Target, a glutaredoxin family protein from Bacillaceae (possibly a single domain of it): MTTVLYTMDGCSSCQYIRNFLQQQSIQFTEKNIFHHKEYLLELQQLINDITLPILHLDDKVLIGKDILKMFPTTLESF

Starting binder, a 114-residue nanobody (VHH): QVQLVESGGGLVQAEGSLRLSCLVSGDVFEYRIKGWYRQAPGKQREFVARIDFLDDIKYADSVRGRFTISKDNSKKTLYLQMGSLQPEDTAVYYCRLGHFDDYWGQGTQVTVSS

This is the structural model for those sequences.
Amino acid sequence: MTTVLYTMDGCSSCQYIRNFLQQQSIQFTEKNIFHHKEYLLELQQLINDITLPILHLDDKVLIGKDILKMFPTTLESF
Amino acid sequence: QVQLVESGGGLVQAEGSLRLSCLVSGDVFEYRIKGWYRQAPGKQREFVARIDFLDDIKYADSVRGRFTISKDNSKKTLYLQMGSLQPEDTAVYYCRLGHFDDYWGQGTQVTVSS
Repeated sequence: MTTVLYTMDGCSSCQYIRNFLQQQSIQFTEKNIFHHKEYLLELQQLINDITLPILHLDDKVLIGKDILKMFPTTLESF
Repeated sequence: QVQLVESGGGLVQAEGSLRLSCLVSGDVFEYRIKGWYRQAPGKQREFVARIDFLDDIKYADSVRGRFTISKDNSKKTLYLQMGSLQPEDTAVYYCRLGHFDDYWGQGTQVTVSS
């Protein structure tokens, strides 16, 4: 099972998604593309339009708020 | 820091209309669930309407057909169009923003006279 969150520095949406996944107790490896060139090259093989954050989950590549759709939550308290 | 500022409240005659606005400062407005709540004197705060990050909308039964929630992501603004207002709609209206976190505005007073 592979769960990788691609992020970059200065990305508020990335921070939001990281916190979301952590609160959902979803385990993942984070790859910050500003820290290692190989992560950007890796991501370019997966997708043409790189808009962060990106979650690579098994065979799926999810971008931005589409990540939230994968893990629906109950809105009862909202 | 996320801050929410409501506006558009006031005094209106029964059967009148008002539009509330909630301006959100900070980031990640689009990823959060957005909603309106209200609290009448002596009552508990109650749900009015919400629009989630999937753009699905829910209304309380008491306002369905009279109120319309909407948003503008570019302006980071949430709206509540209130029509056919009745004295029972008198309350302080709060906007709420969140998902696993939770932010509330200070409220804006809506008073509907008979």

The site on the target comprised the helical residues S12, S13, Y16, I17, N19, F20, Q23, K65, L68 and K69, and the loop residues P53, G64, T73, L75, S77 and F78, the last of which ends the chain. Numbering is sequential along each chain and follows no antibody scheme. All structures and binding effects below were computed by a prediction model, and none was measured. Mutations were always in the binder, and each mutant was built from and compared with the parent, meaning the best design up to that point.

R96H changed a CDR3 arginine that lay against the target's F78 and hydrogen-bonded to the backbone of S77. With R96H in place, predicted binding fell sharply. The model could not place the mutant reliably on the target. Histidine is much shorter than arginine and probably could not reach the target's tail in the same way. The starting design remained the parent.

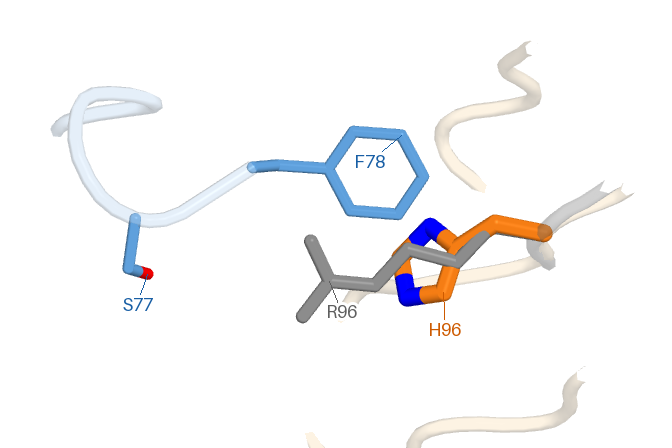
R96H overlaid on the parent's pose beside target S77 and F78, with the old side chain in gray, the new one in orange and target residues in blue. The close-ups each come from a single predicted structure, whose polar contacts are dashed; the discussion ignores those that don't recur across predictions.

V28E replaced a CDR1 valine that rested on the target's S12 and Y16. With this mutation, the binder was predicted to hold the target more avidly. E28 kept both contacts, reached the target's S13, and formed hydrogen bonds to S12 and the S13 backbone. A carboxylate is a good acceptor for serine hydroxyls and backbone amides, which likely explained the gain. Elsewhere, the binder's Y37 met target F78 and its F53 met target K65, while its R50 lost a hydrogen bond to the F78 backbone. V28E was carried forward.

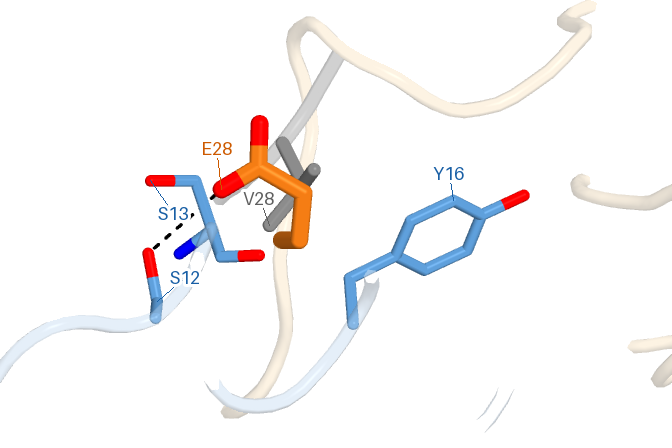
V28E with target S12, S13 and Y16.

I33E altered a CDR1 isoleucine in contact with the target's L75 and F78. Modelled binding worsened greatly, and no trustworthy complex emerged. The likely cause was a charge placed against greasy side chains, where it would shed water without finding a partner. The parent kept I33.

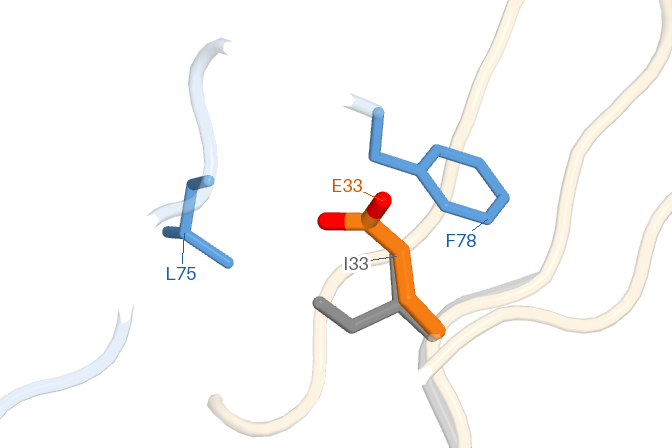
I33E overlaid on the parent's pose, with target L75 and F78.

H99N exchanged a CDR3 histidine that sat against the target's F20 and T73. The prediction placed this mutant below the parent. N99 gave up those contacts and hydrogen-bonded to the target's Y16. For asparagine in this background, the new bond apparently did not repay the lost packing, and the mutation was dropped.

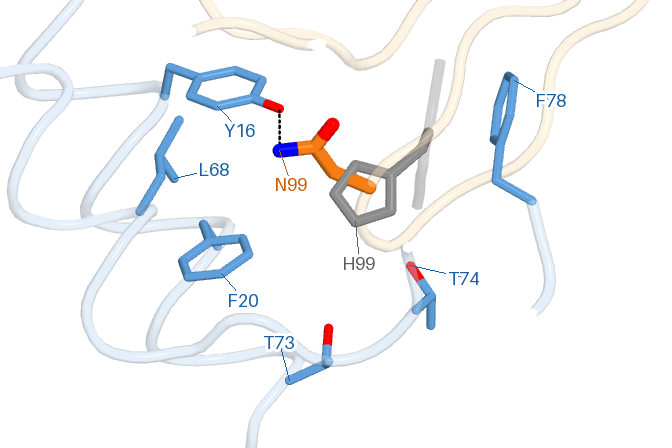
H99N with target Y16, F20, L68, T73, T74 and F78.

G35S, F53W and L54I were made together. G35 in CDR1 only grazed the target's F78. In CDR2, F53 lay along target K65 and L68 and hydrogen-bonded to K65 through its own backbone, while L54 touched target K69. The predicted binding outlook was strongly negative, with no dependable placement of the binder. The larger tryptophan may have crowded the target helix, but its effect could not be separated from the others. None was kept.

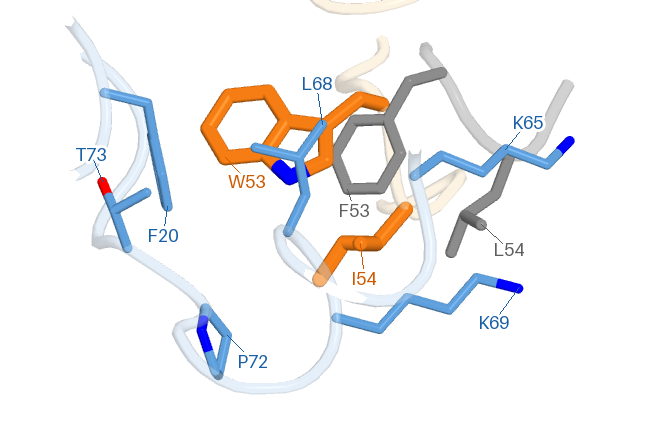
F53W and L54I with target F20, K65, L68, K69, P72 and T73.

The next mutant combined Y31T, R32S and L97D. In CDR1, Y31 was nestled among the target's S13, Y16, I17, G64, K65 and L68, and R32 leaned on Y16. L97 in CDR3 brushed target F78. This mutant was predicted to be a far weaker binder than its parent, and its position on the target was uncertain. Losing the central aromatic ring was a plausible cause, although the shortened R32 or the new charge at 97 could also have contributed. The parent was unchanged.

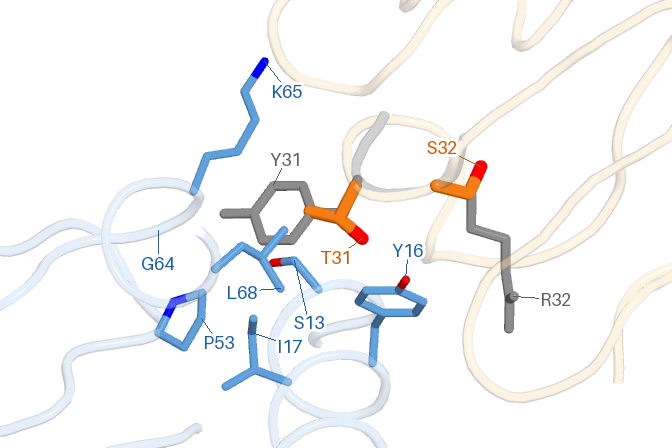
Y31T and R32S overlaid on the parent's pose, with target S13, Y16, I17, P53, G64, K65 and L68.

E28S, G35Y and L54E changed the glutamate bonded to the target's S12 and S13, the glycine near its F78 and the leucine on its K69. With these in place, computed binding fell. S28 hydrogen-bonded to the S12 backbone and touched Y16 but lost S13. Y35 found no stable partner, and E54 formed a salt bridge with K69. The binder's F47 and K58 took over from I33 and R50 against target F78, its H99 gained a hydrogen bond to Y16, and its F53 lost the backbone bond to K65. The lost contacts may have outweighed the salt bridge, though no single mutation could be blamed. The set was discarded.

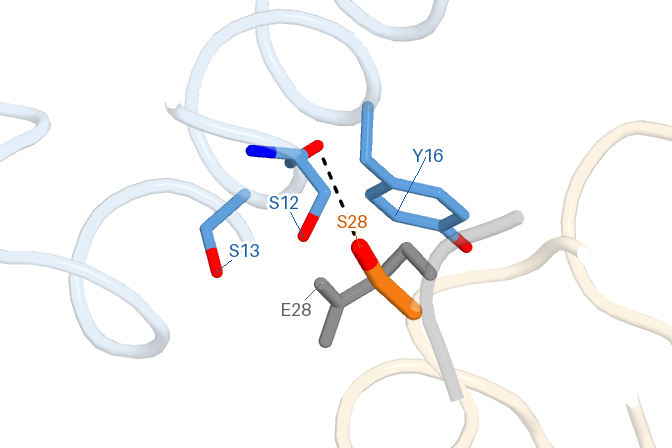
E28S with target S12, S13 and Y16.

R32W, K34M and R50I were tested together. R32 contacted the target's Y16, K34 in CDR1 made only glancing contact with its F78, and R50 in CDR2 lay against F78. The predictions suggested much less avid binding and gave no reliable arrangement of the two chains. Each mutation exchanged a long, flexible, positive side chain for a hydrophobic one, so added hydrophobicity alone did not seem to suit this surface. All were left behind.

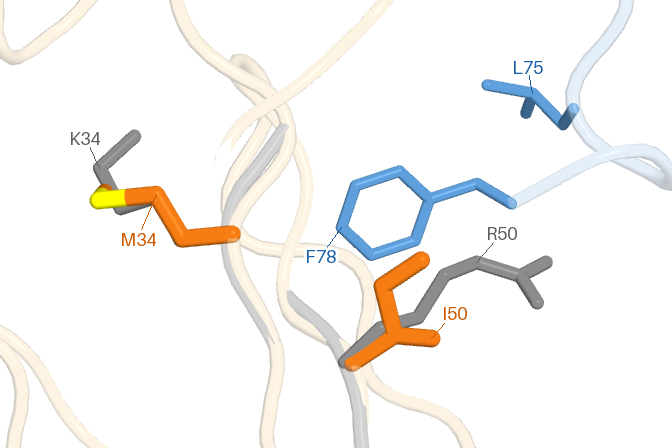
R50I and K34M overlaid on the parent's pose, with target L75 and F78.

Y31R, R96Y and F100L replaced the tyrosine between the target's Y16 and L68, the arginine on its F78, and a CDR3 phenylalanine that covered its Y16, N19, F20 and Q23. Predicted binding worsened severely, and the model settled on no credible complex. R31 would have put a positive charge in a largely nonpolar pocket beside target K65, and L100 would have offered less surface than a ring. The mutation at 96 might also have been enough, as histidine had been. The parent stood.

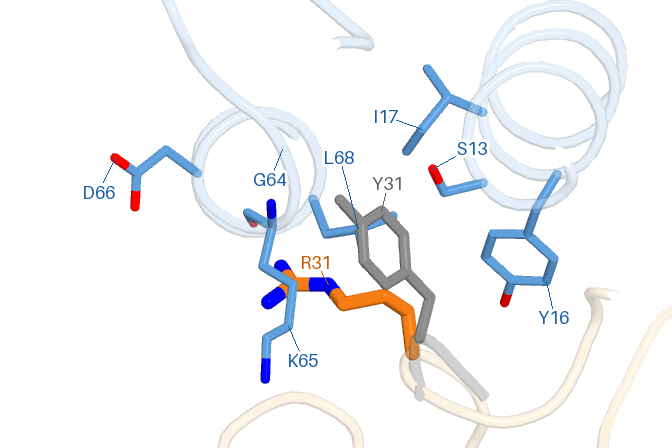
Y31R overlaid on the parent's pose, with target S13, Y16, I17, G64, K65, D66 and L68.

Y31F, L54D and H99S changed the same tyrosine, the leucine against the target's K69 and the histidine against its F20 and T73. The model ranked this mutant above the parent. F31 kept the tyrosine's neighbors, suggesting that the hydroxyl was dispensable. D54 formed a salt bridge with target K69, which the binder's F53 now also touched, and S99 hydrogen-bonded to target Y16. Similar bonds from E54 and N99 had appeared in mutants predicted to be weaker, so neither bond guaranteed a gain, and the credit belonged to the combination. It became the parent.

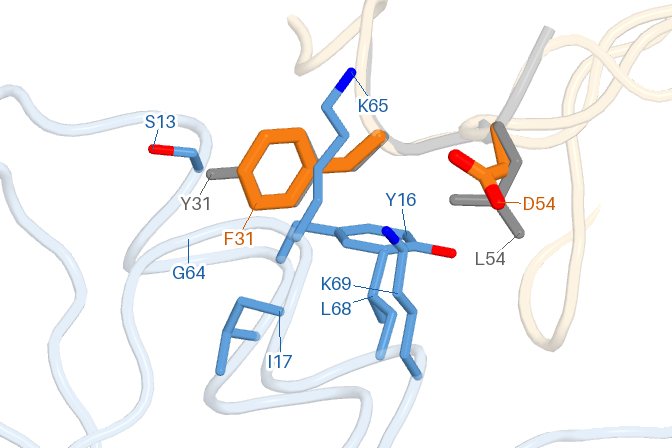
Y31F and L54D with target S13, Y16, I17, G64, K65, L68 and K69.

E28T shortened the side chain that hydrogen-bonded to the target's S12 and the S13 backbone and lay against Y16. The computed outlook for binding was negative. T28 touched S13 and Y16 and hydrogen-bonded to S13, but no longer engaged S12. Like valine and serine, threonine probably lacked the reach and charge to hold both serines. E28 stayed.

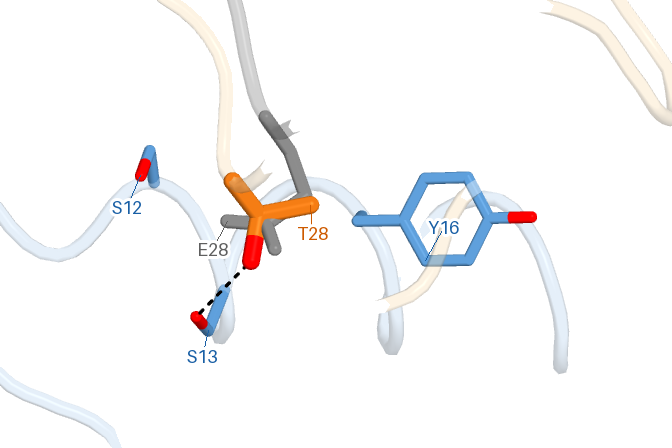
E28T with target S12, S13 and Y16.

R32Q, G98S and F100V formed the next mutant. R32 rested on the target's Y16, G98 in CDR3 skimmed its Y16 and F78, and F100 covered the helix face from Y16 to Q23. The mutant was modelled as much the weaker binder and could not be docked with any certainty. Valine would cover little of that face, and replacing glycine might have strained the loop, but neither explanation was tested separately from R32Q. The mutations were not retained.

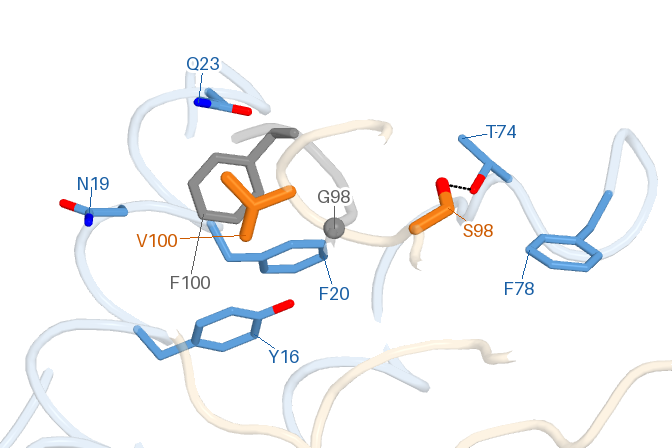
F100V and G98S with target Y16, N19, F20, Q23, T74 and F78.

D27A, E30D and I33L all lay in CDR1. D27 by now had no lasting contact with the target, E30 lay against and salt-bridged its K65, and I33 touched its L75 and F78. With these in place, predicted binding rose. A27 stayed clear of the target, D30 kept the salt bridge, and L33 kept the hydrophobic contacts. The binder's Y37 left target F78, and its framework K71 came close to the like-charged target K65. These contacts did not explain the gain. All three mutations were carried forward.

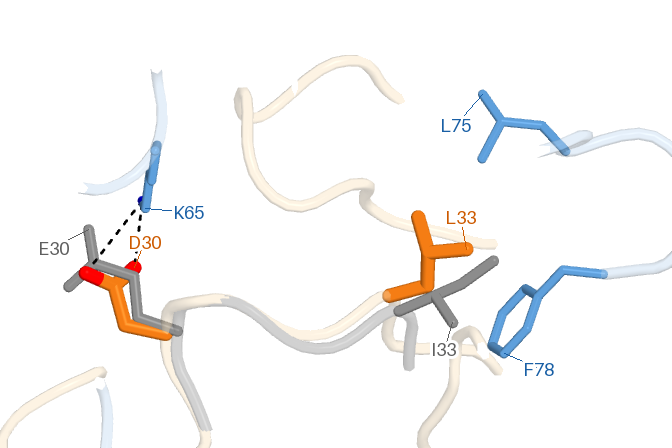
I33L and E30D with target K65, L75 and F78.

D30Q removed the charge that paired with the target's K65. The binder was then expected to hold the target less avidly. Q30 made no steady contact, and the binder's D54 picked up a salt bridge to K65. The binder's E28 traded its bonds to S12 and the S13 backbone for a different one to S13, and its F53 lost the backbone bond to K65. An acid at 30 therefore seemed to steady neighboring contacts as well. D30 was kept.

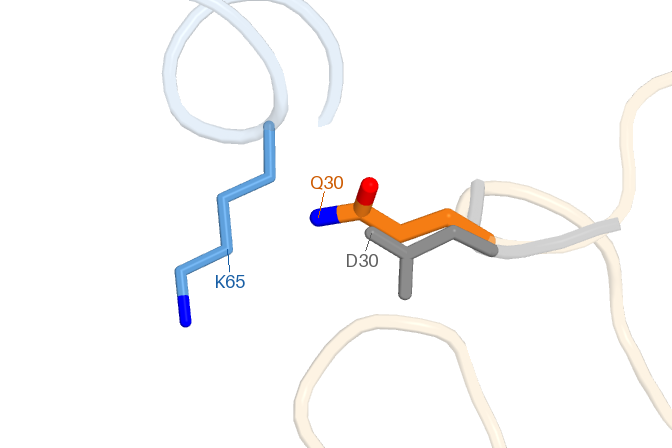
D30Q with target K65.

E28R, F53Y and D102N altered the glutamate on the target's S12, S13 and Y16, the phenylalanine along its K65, L68 and K69, and a CDR3 aspartate at the fringe of its F78. Computed binding worsened greatly, leaving no convincing binding mode. Arginine could not accept hydrogen bonds as glutamate had, which offered one explanation, though the other mutations may have shared the cost. The parent was retained.

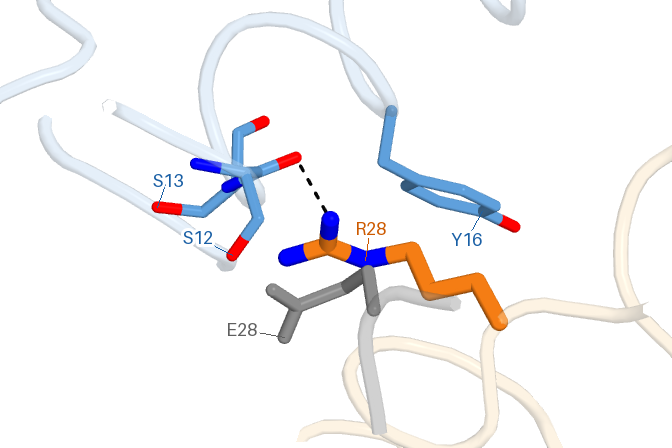
E28R with target S12, S13 and Y16.

E28G, D30E and K34M changed the glutamate bonded to the target's serines, the aspartate paired with its K65 and the lysine that brushed its F78. The prediction put this mutant far below the parent. G28 only grazed S12 and Y16, E30 lost K65 and lightly touched S13, and M34 remained marginal at F78. The binder's S99 gained a backbone hydrogen bond to target T74, while its F53 stopped resting on K65. Since E30 had bridged to K65 in earlier parents, removing the side chain at 28 may have let the loop shift, although this was not isolated. The mutant was set aside.

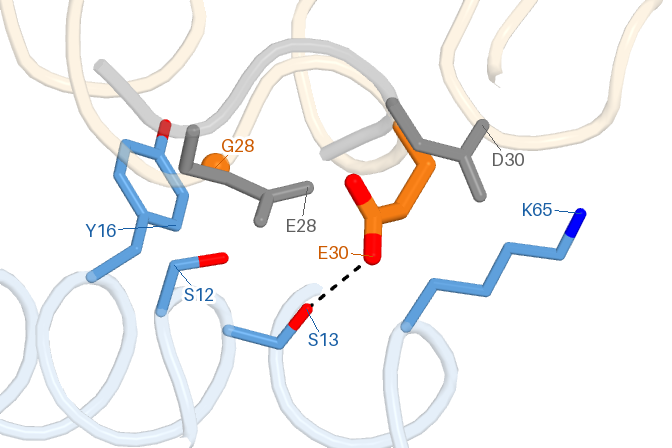
E28G and D30E with target S12, S13, Y16 and K65.

The best design overall carried D27A, V28E, E30D, Y31F, I33L, L54D and H99S. It was predicted to bind far better than the starting nanobody, with moderate confidence in the modelled interface.

Final binder: QVQLVESGGGLVQAEGSLRLSCLVSGAEFDFRLKGWYRQAPGKQREFVARIDFDDDIKYADSVRGRFTISKDNSKKTLYLQMGSLQPEDTAVYYCRLGSFDDYWGQGTQVTVSS

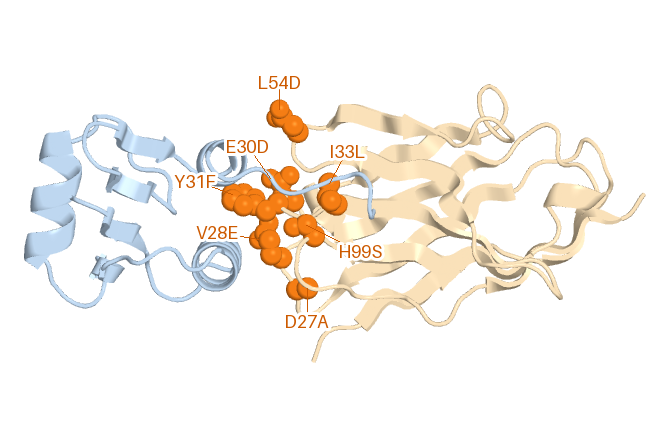
The final complex, with the target in pale blue, the binder in pale orange and side chains that differ from the start as orange spheres.

For this target, the predictions favored a hydrophobic center bordered by acids. The best-supported choices, each tested by a single mutation, were glutamate at binder position 28 for the target's S12 and S13, an acid at 30 for its K65, an aliphatic residue at 33 for its L75 and F78, and arginine at 96 for its S77 and F78.

Evidence from combined mutations favored an aromatic ring at binder position 31, in the pocket lined by the target's Y16, I17, P53 and L68. It also favored keeping F100 on the target's Y16 to Q23 helix face, F53 along its K65 to K69 stretch, R32 on its Y16 and R50 on its F78. The binder's D54, paired with target K69, and S99, bonded to target Y16, were favored only as part of a set with F31.

The predictions argued against shortening the side chain at 28, neutralizing 30, putting an acid at 33, or replacing R96. Less directly, they argued against a positive charge at 28 and against losing the rings at 31 and 100. A new hydrogen bond or salt bridge was not enough by itself, and several mutants that gained one while giving up existing contacts were predicted to bind more weakly.